# Nanobody designs against a DUF86 domain-containing protein

The target was a DUF86 domain-containing protein.

Target sequence: MERNDRIYVLHAVDAAEKALEISGRIQRKDLDSDEIYGLALIRLLEIIGEAANLVSADFQEKYPAIPWKHMISMRNRLIHGYFDINYDIVWDTVKNDLPPLIKSLKQALK

Starting nanobody, numbered sequentially along the chain: QVQLVESGGGLVQVGGSLRLSCVVSGSSFSDSSVGWYRQAPGKRREMVADIHSGGSINYAGSVKGRFTISRDNAKKTSYLQMNNVKPEDTGVYYCRLLYFGEYWGQGTQVTVSS

Modelled complex:
């Protein structure tokens, strides 16, 4: 149902905004020196992909500009990449991909 | 599925030029960052150049002034213009896309001969 889809979209927005907030308080190098920031950003990116995975196919087709498949693929890679975590990729994803994602997701909520 | 296909590699003489292309499919190319990396035999893969979706460009110091990265969003293609090539430029050149994670092409061989 579209009601449930909106809840999942709200979860993705909340996680993305939290990730941007955290990244705005630190610099890239802080991910190398403070494991807590890296783990928090990774978990928030996982939540974004989990939320996208729960959004119905009908809703995803209605908003094809939102990169649903990339969001889901990102989460799957993070879960399986425990020993291959690359904080450059995590940082770049948060700083470059999340701002336009938030804009697109909020547009879908209107 | 995201696919990156490099082309344009080959044999080039010292001081010559070569243009590499990377065609991207299955992704929103205009919102992504795209870059070129290279790996010489026995060495680690190293960054050569990248270009952000907003147009910001970075080069490795060893290629600055000789190589030019560009992108054509309509064709979903990145180009690496290699000028004044040197023997140390020999290696496999990989295209990399950064968009909710990292994607790699299969690579194209560049061999600089004297």

All structures and changes in binding described here were predicted by computation, and none was measured.

## 1. E102R and Y103P

In the nanobody's CDR3, Glu102 lay against target Ile89, and Tyr103 against target His70 and Arg77. The design ranked far worse than the starting sequence, which remained the parent. No reliable pose emerged. Proline may have distorted the loop, or the charge reversal may have been unfavorable.

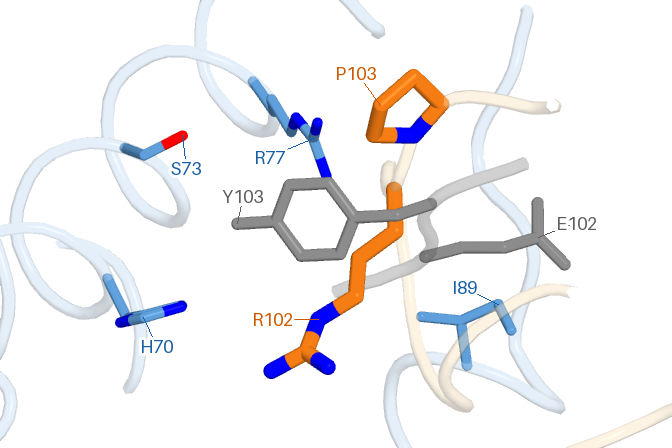
E102R and Y103P laid onto the parent's pose near target His70, Arg77 and Ile89, with old side chains gray, new ones orange and target residues blue. Here and below, any dashes link polar atoms that lie close in one sampled model; the text counts only contacts that most of the models share.

## 2. R96H and F100I

Arg96 of CDR3 only grazed target Ile89. Phe100 nestled among target Pro67, His70, Met74, Asp97 and Leu101, its backbone hydrogen-bonded to Asp97. The pair was expected to hurt badly and was dropped. The complex could not be modelled with confidence. Isoleucine may fill this largely nonpolar site less well than a flat ring, though R96H could also have been responsible.

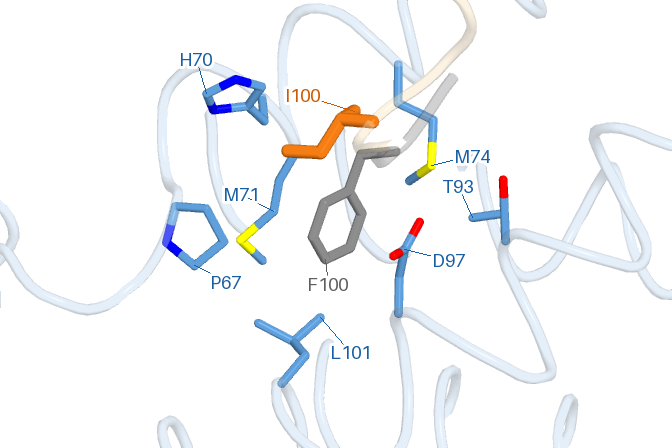
F100I laid onto the parent's pose among target Pro67, His70, Met74 and Leu101.

## 3. S27R and S28T

In CDR1, Ser27 hydrogen-bonded to target His70, which Ser28 merely brushed. This was a poorer predicted binder, so the parent sequence stood. Arg27 found no stable partner and Thr28 stayed marginal. Binder Tyr103 gained a hydrogen bond to His70, apparently without making up for the loss of the short serine's contact.

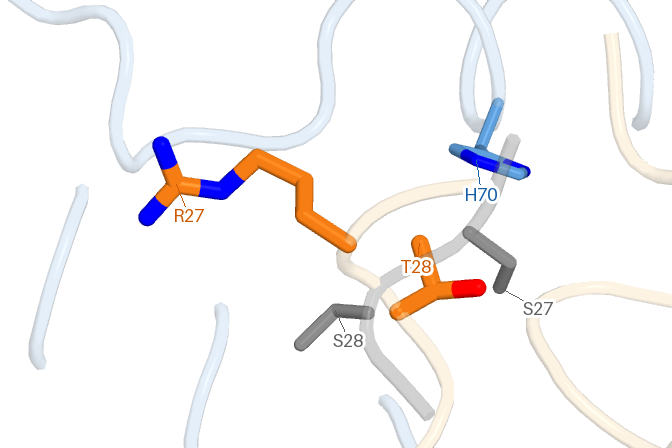
S27R and S28T near target His70, with the old binder laid onto the new pose.

## 4. S33T and H52K

Ser33 in CDR1 and His52 in CDR2 both sat at the fringe of target Asn96. The design ranked better and became the parent sequence. Thr33 and Lys52 made equally faint contact with Asn96, so the contacts did not explain the gain.

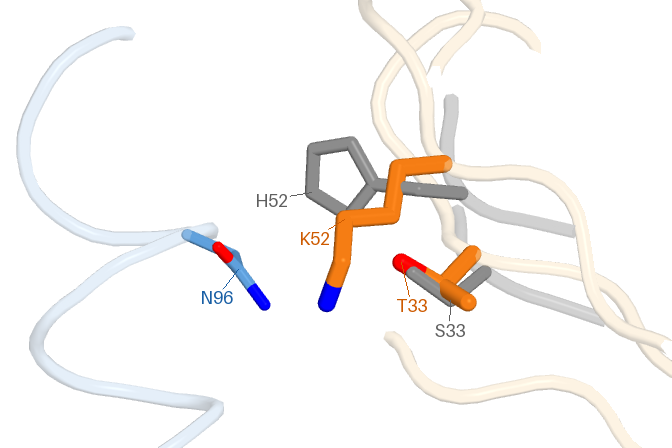
H52K and S33T beside target Asn96.

## 5. S28N and D31L

Within CDR1, Ser28 skimmed target His70, and Asp31 skimmed target Asp97 and Pro100. These replacements were expected to help, and both were carried forward. Asn28 lightly touched target Ala65 and His70, while Leu31 stayed just within reach of Asp97. Removing a negative charge near that aspartate may have eased repulsion, although neither replacement was tested alone.

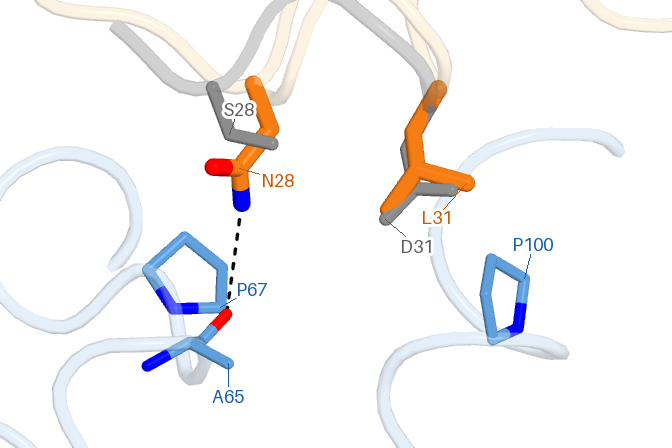
D31L and S28N near target Ala65, Pro67 and Pro100.

## 6. I57T and Y99L

Ile57 of CDR2 had no lasting contact with the target, whereas Tyr99 of CDR3 rested on target Pro67, His70 and Asp97. The result was expected to be a weaker binder and was set aside.

Leu99 kept Pro67 and His70, adding a hydrogen bond from its backbone to His70. Binder Asn28 and Leu31 settled onto Pro67, and Asn28 bonded to the backbone of target Pro64, while framework Val2 left His70. These mostly added contacts did not account for the decline. Thr57, still away from the target, may have affected the nanobody itself.

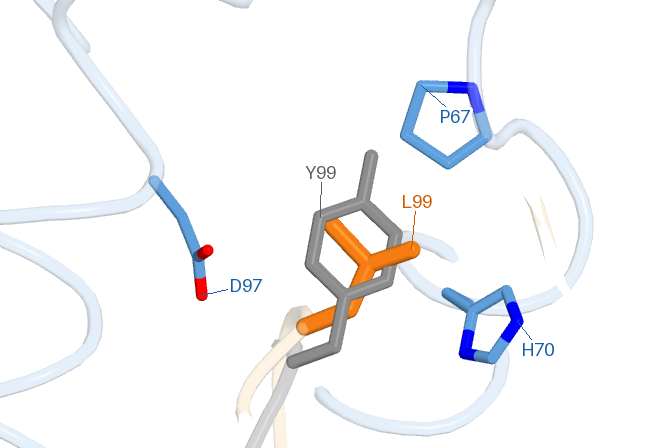
Y99L with target Pro67, His70 and Asp97.

## 7. G26H and R96W

The backbone of CDR1 Gly26 hydrogen-bonded to target His70, and binder Arg96 was at the edge of target Ile89. The design ranked worse and was not kept. His26 only grazed His70, binder Ser27 lost its bond to it, and Trp96 remained peripheral. CDR3 gained contacts with target His80, Ile89 and Thr93, but these perhaps failed to offset the loosening of CDR1.

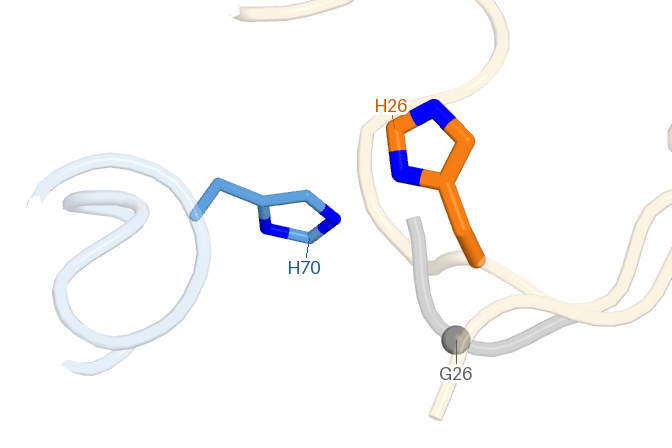
G26H next to target His70.

## 8. L98H and F100Y

Binder Leu98 leaned on target Asp92, and Phe100 occupied its site between target Pro67, Met74 and Leu101. A much poorer predicted binder resulted, leaving the parent sequence unchanged.

His98 hydrogen-bonded to target Thr93 and Asp97, and Tyr100 kept the ring's packing while gaining polar contacts with target Arg77 and Asp97. However, binder Val2, Ser27 and Tyr103 all lost contacts with target His70. Burying polar groups costs them their bonds to water, which may have outweighed the new interactions.

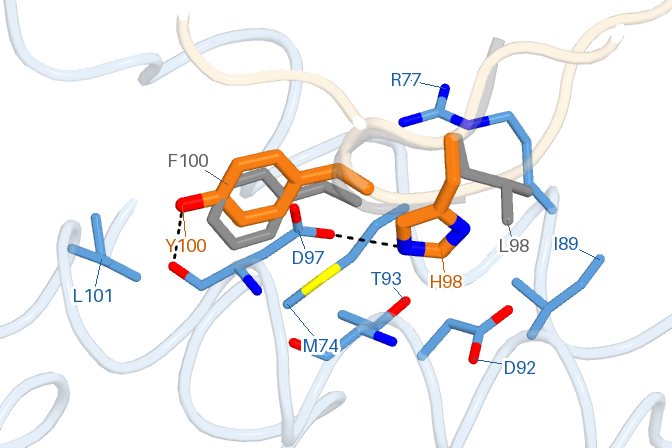
F100Y and L98H among target Met74, Arg77, Asp92, Thr93 and Asp97.

## 9. Y99L and G101D

In CDR3, Tyr99 covered target Pro67, His70 and Asp97, while Gly101 was only loosely near target Arg77, Ile89 and Thr93. This design was expected to be a stronger binder and took over as the parent sequence.

Asp101 formed a salt bridge with Arg77, hydrogen-bonded to target Ser73 and lay against target Met74. Leu99 reproduced the rearrangement of design 6, with its backbone bonded to His70, binder Asn28 and Leu31 on Pro67, and Asn28 bonded to the target's Pro64 backbone. Because that arrangement had also appeared in a poorer design, the new charge pairing was a plausible source of the gain, though it was never isolated.

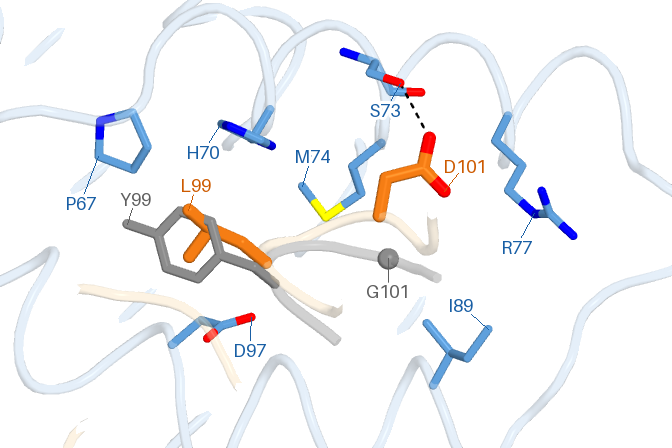
Y99L and G101D with target Pro67, His70, Ser73, Met74 and Arg77.

## 10. L31A and L99Y

Binder Leu31 and Leu99 both pressed on target Pro67, and Leu99 also engaged target His70. The design ranked far worse and was discarded. Ala31 no longer reached Pro67, and Tyr99 regained target Asp97 but lacked the backbone bond to His70. Binder Asn28 lost Pro64 and Pro67, and Phe100 lost target Met71. The leucines probably let CDR1 and CDR3 close around the proline together, with the smaller residue at 99 making room.

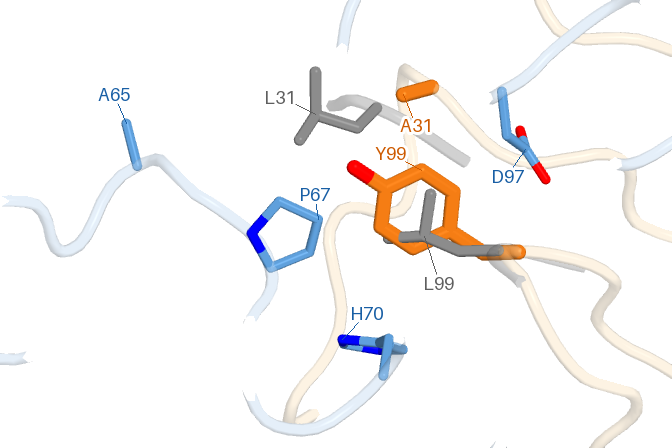
L99Y and L31A around target Ala65, Pro67, His70 and Asp97.

## 11. T33I and R96Y

Binder Thr33 had only a glancing contact with target Asn96, as did binder Arg96 with target Ile89. Together the replacements were expected to hurt severely, and neither was retained. No dependable pose was found. Such faint contacts could not explain this, but both residues might help support the binding loops.

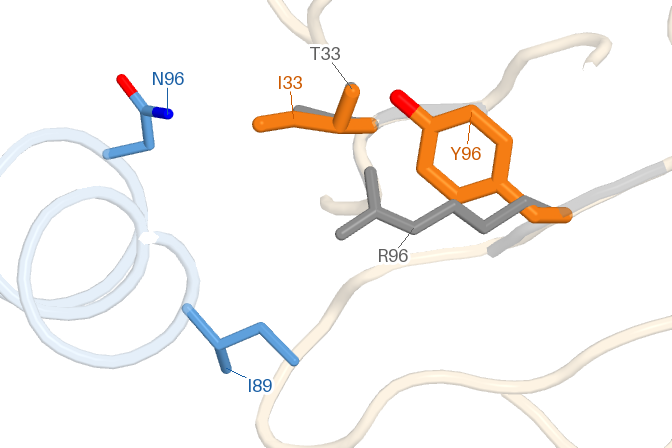
T33I and R96Y laid onto the parent's pose near target Ile89 and Asn96.

## 12. G26L and L31F

In CDR1, Gly26 now just brushed target Lys69 and His70, and Leu31 sat on target Pro67. The design ranked about the same, and the parent sequence stayed.

Phe31 extended from Pro67 to target Pro100 and Leu101, while Leu26 remained marginal. Binder Arg96 gained a salt bridge with target Asp92, and binder Lys52 and Leu98 engaged target Asn96. Meanwhile, binder Ser27 and Leu99 lost their bonds to His70, and Phe100 slipped off target Leu98. Gains and losses seemed to cancel.

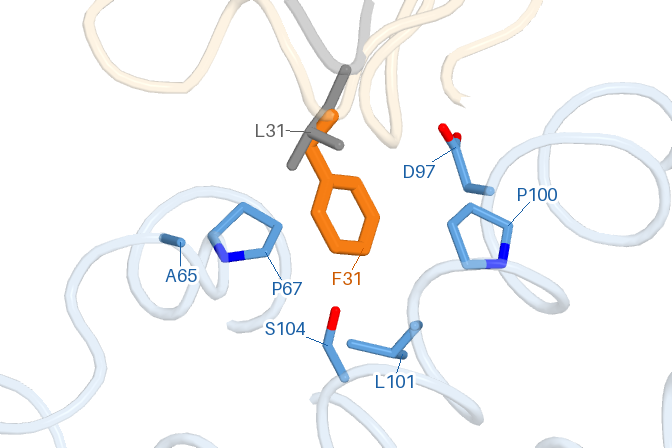
L31F beside target Pro67, Pro100 and Leu101.

## 13. L31F and R96F

Binder Leu31 contacted target Pro67, while binder Arg96 scarcely reached target Ile89. This was a far poorer predicted binder, with no credible pose, and it was dropped. Since Phe31 had been tolerated in design 12, suspicion fell on R96F. Every design that replaced Arg96 had fared worse, hinting at a role in loop shape or in attracting the nearby target Asp92.

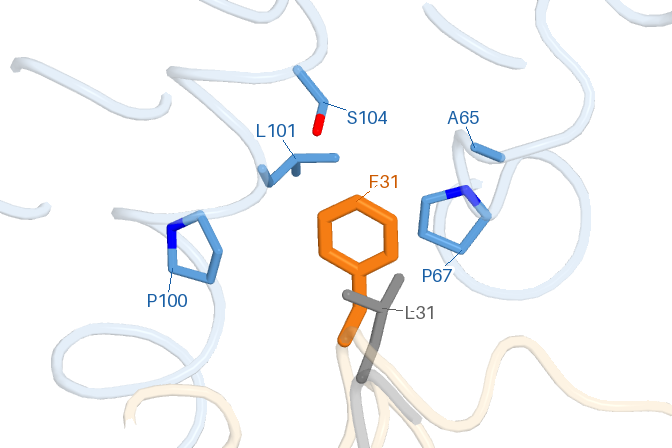
L31F near target Ala65, Pro67, Pro100 and Leu101.

## 14. N28D and L97N

Binder Asn28 bonded to the backbone of target Pro64 and lay on Pro67, while Leu97 of CDR3 hardly met target His70. The design was expected to be a much weaker binder and was not adopted. Its placement on the target was uncertain. Aspartate cannot donate a hydrogen bond to a backbone carbonyl as asparagine can, and a polar residue at 97 may also have unsettled CDR3.

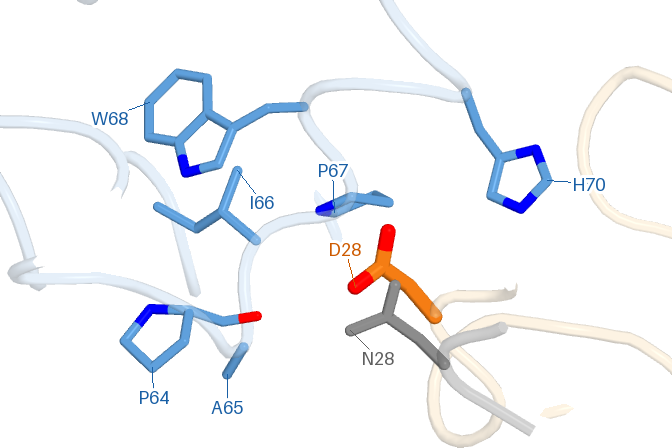
N28D by target Pro64, Ala65, Pro67 and His70.

## 15. G26V and Y103R

Binder Gly26 bordered target Lys69 and His70, and Tyr103 both lay against His70 and hydrogen-bonded to it. Ranking far worse, this design left the parent sequence in place. It gave no trustworthy pose. Because a bulky residue at 26 had been tolerated in design 12, loss of the tyrosine ring seemed the likelier cause, though branched valine could have strained CDR1.

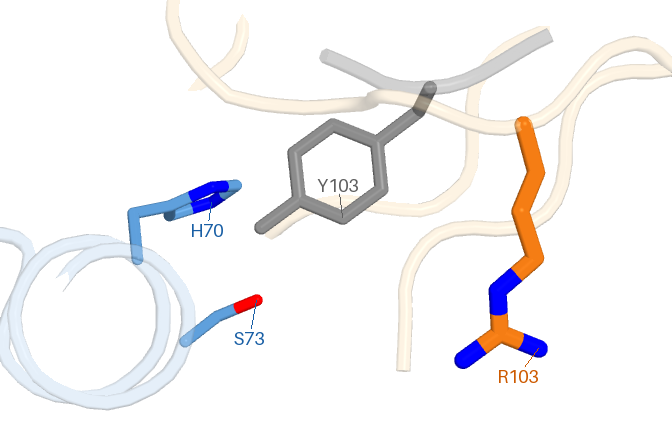
Y103R laid onto the parent's pose near target His70 and Ser73.

## 16. N28D and E102D

Binder Asn28 held the target's Pro64 backbone and Pro67, and Glu102 rested on target Ile89. The replacements were expected to hurt greatly and were rejected.

Asp102 still reached Ile89, but Asp28 lost the Pro64 bond and only skimmed Pro67 and His70. Binder Ser27 and Asp101 lost their bonds to target His70 and Ser73, despite new contacts elsewhere with target Asp92 and Asn96. Together with design 14, this suggested that a negative charge at 28 suited the target loop poorly.

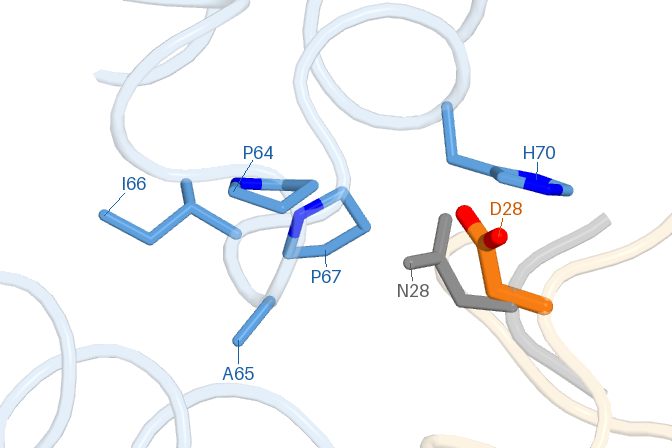
N28D alongside target Pro64, Pro67 and His70.

## 17. F100Q and Y103L

Binder Phe100 was by now surrounded by target Pro67, His70, Met71, Met74, Thr93, Asp97, Leu98 and Leu101, and Tyr103 engaged His70. A far weaker binder was expected, so the parent sequence was kept. The design had no well-defined pose. Polar glutamine was probably a poor match for the hydrophobic site, and leucine could not supply the tyrosine's hydrogen bond.

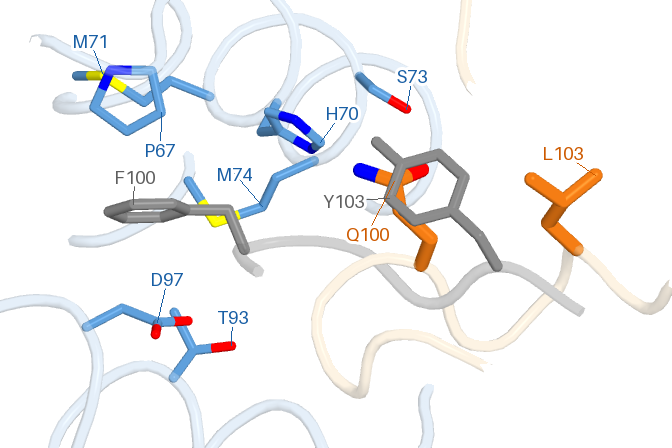
F100Q and Y103L laid onto the parent's pose among target Pro67, His70, Met71 and Met74.

## 18. S27H and F100Y

Binder Ser27 hydrogen-bonded to target His70, and Phe100 filled the site lined by target Met71, Met74 and Leu101. The design ranked far worse, yielded no convincing pose and was abandoned. As design 8 had hinted, the site may have no good place for a hydroxyl, although histidine at 27 could also have crowded His70.

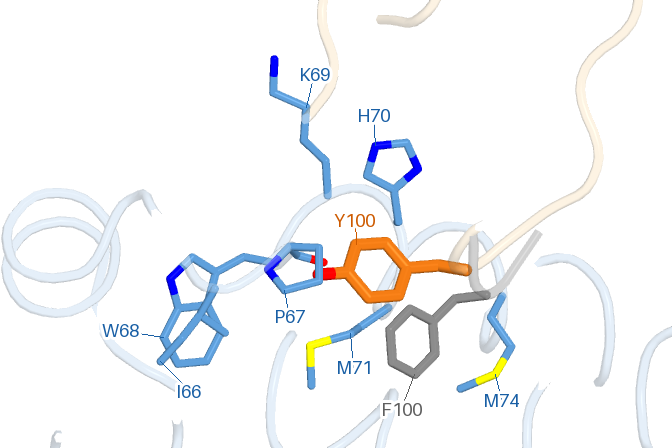
F100Y laid onto the parent's pose near target Pro67, His70, Met71 and Met74.

## The final design

Design 9 was the best overall and ranked far better than the start, with a confidently predicted interface. It carried S28N, D31L, S33T, H52K, Y99L and G101D.

Final sequence: QVQLVESGGGLVQVGGSLRLSCVVSGSNFSLSTVGWYRQAPGKRREMVADIKSGGSINYAGSVKGRFTISRDNAKKTSYLQMNNVKPEDTGVYYCRLLLFDEYWGQGTQVTVSS

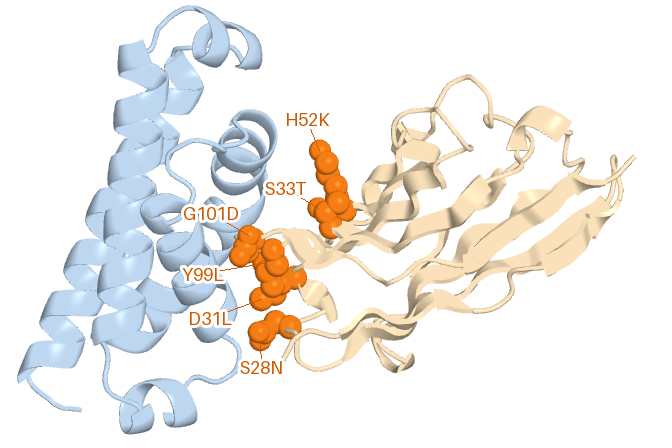
The final complex, with the target pale blue, the binder pale orange and side chains that differ from the start as orange spheres.

## What the predictions favor

Because replacements came in pairs, each preference is an inference. The predictions favor phenylalanine at binder position 100, in the largely hydrophobic site formed by target Pro67, Met71, Met74, Leu98 and Leu101. Beside it, they favor aspartate at 101 to meet target Arg77 and Ser73.

Around target Pro67, they favor leucine at binder 99, leucine or possibly phenylalanine at 31, and asparagine at 28 to bond with the Pro64 backbone. Target His70 is best served by binder Ser27, Tyr103 and the backbone of residue 99. At the rim, binder Leu98, Glu102 and Lys52 meet target Asp92, Ile89 and Asn96, respectively, and Thr33 and Arg96 are worth keeping despite their slight contact.

The predictions argue against polar or branched replacements for Phe100, aspartate at 28, alanine at 31, bulky residues at 27, and the loss of Arg96 or Tyr103. Extra hydrogen bonds alone did not make a better predicted binder, particularly when contacts around target His70 were lost in exchange.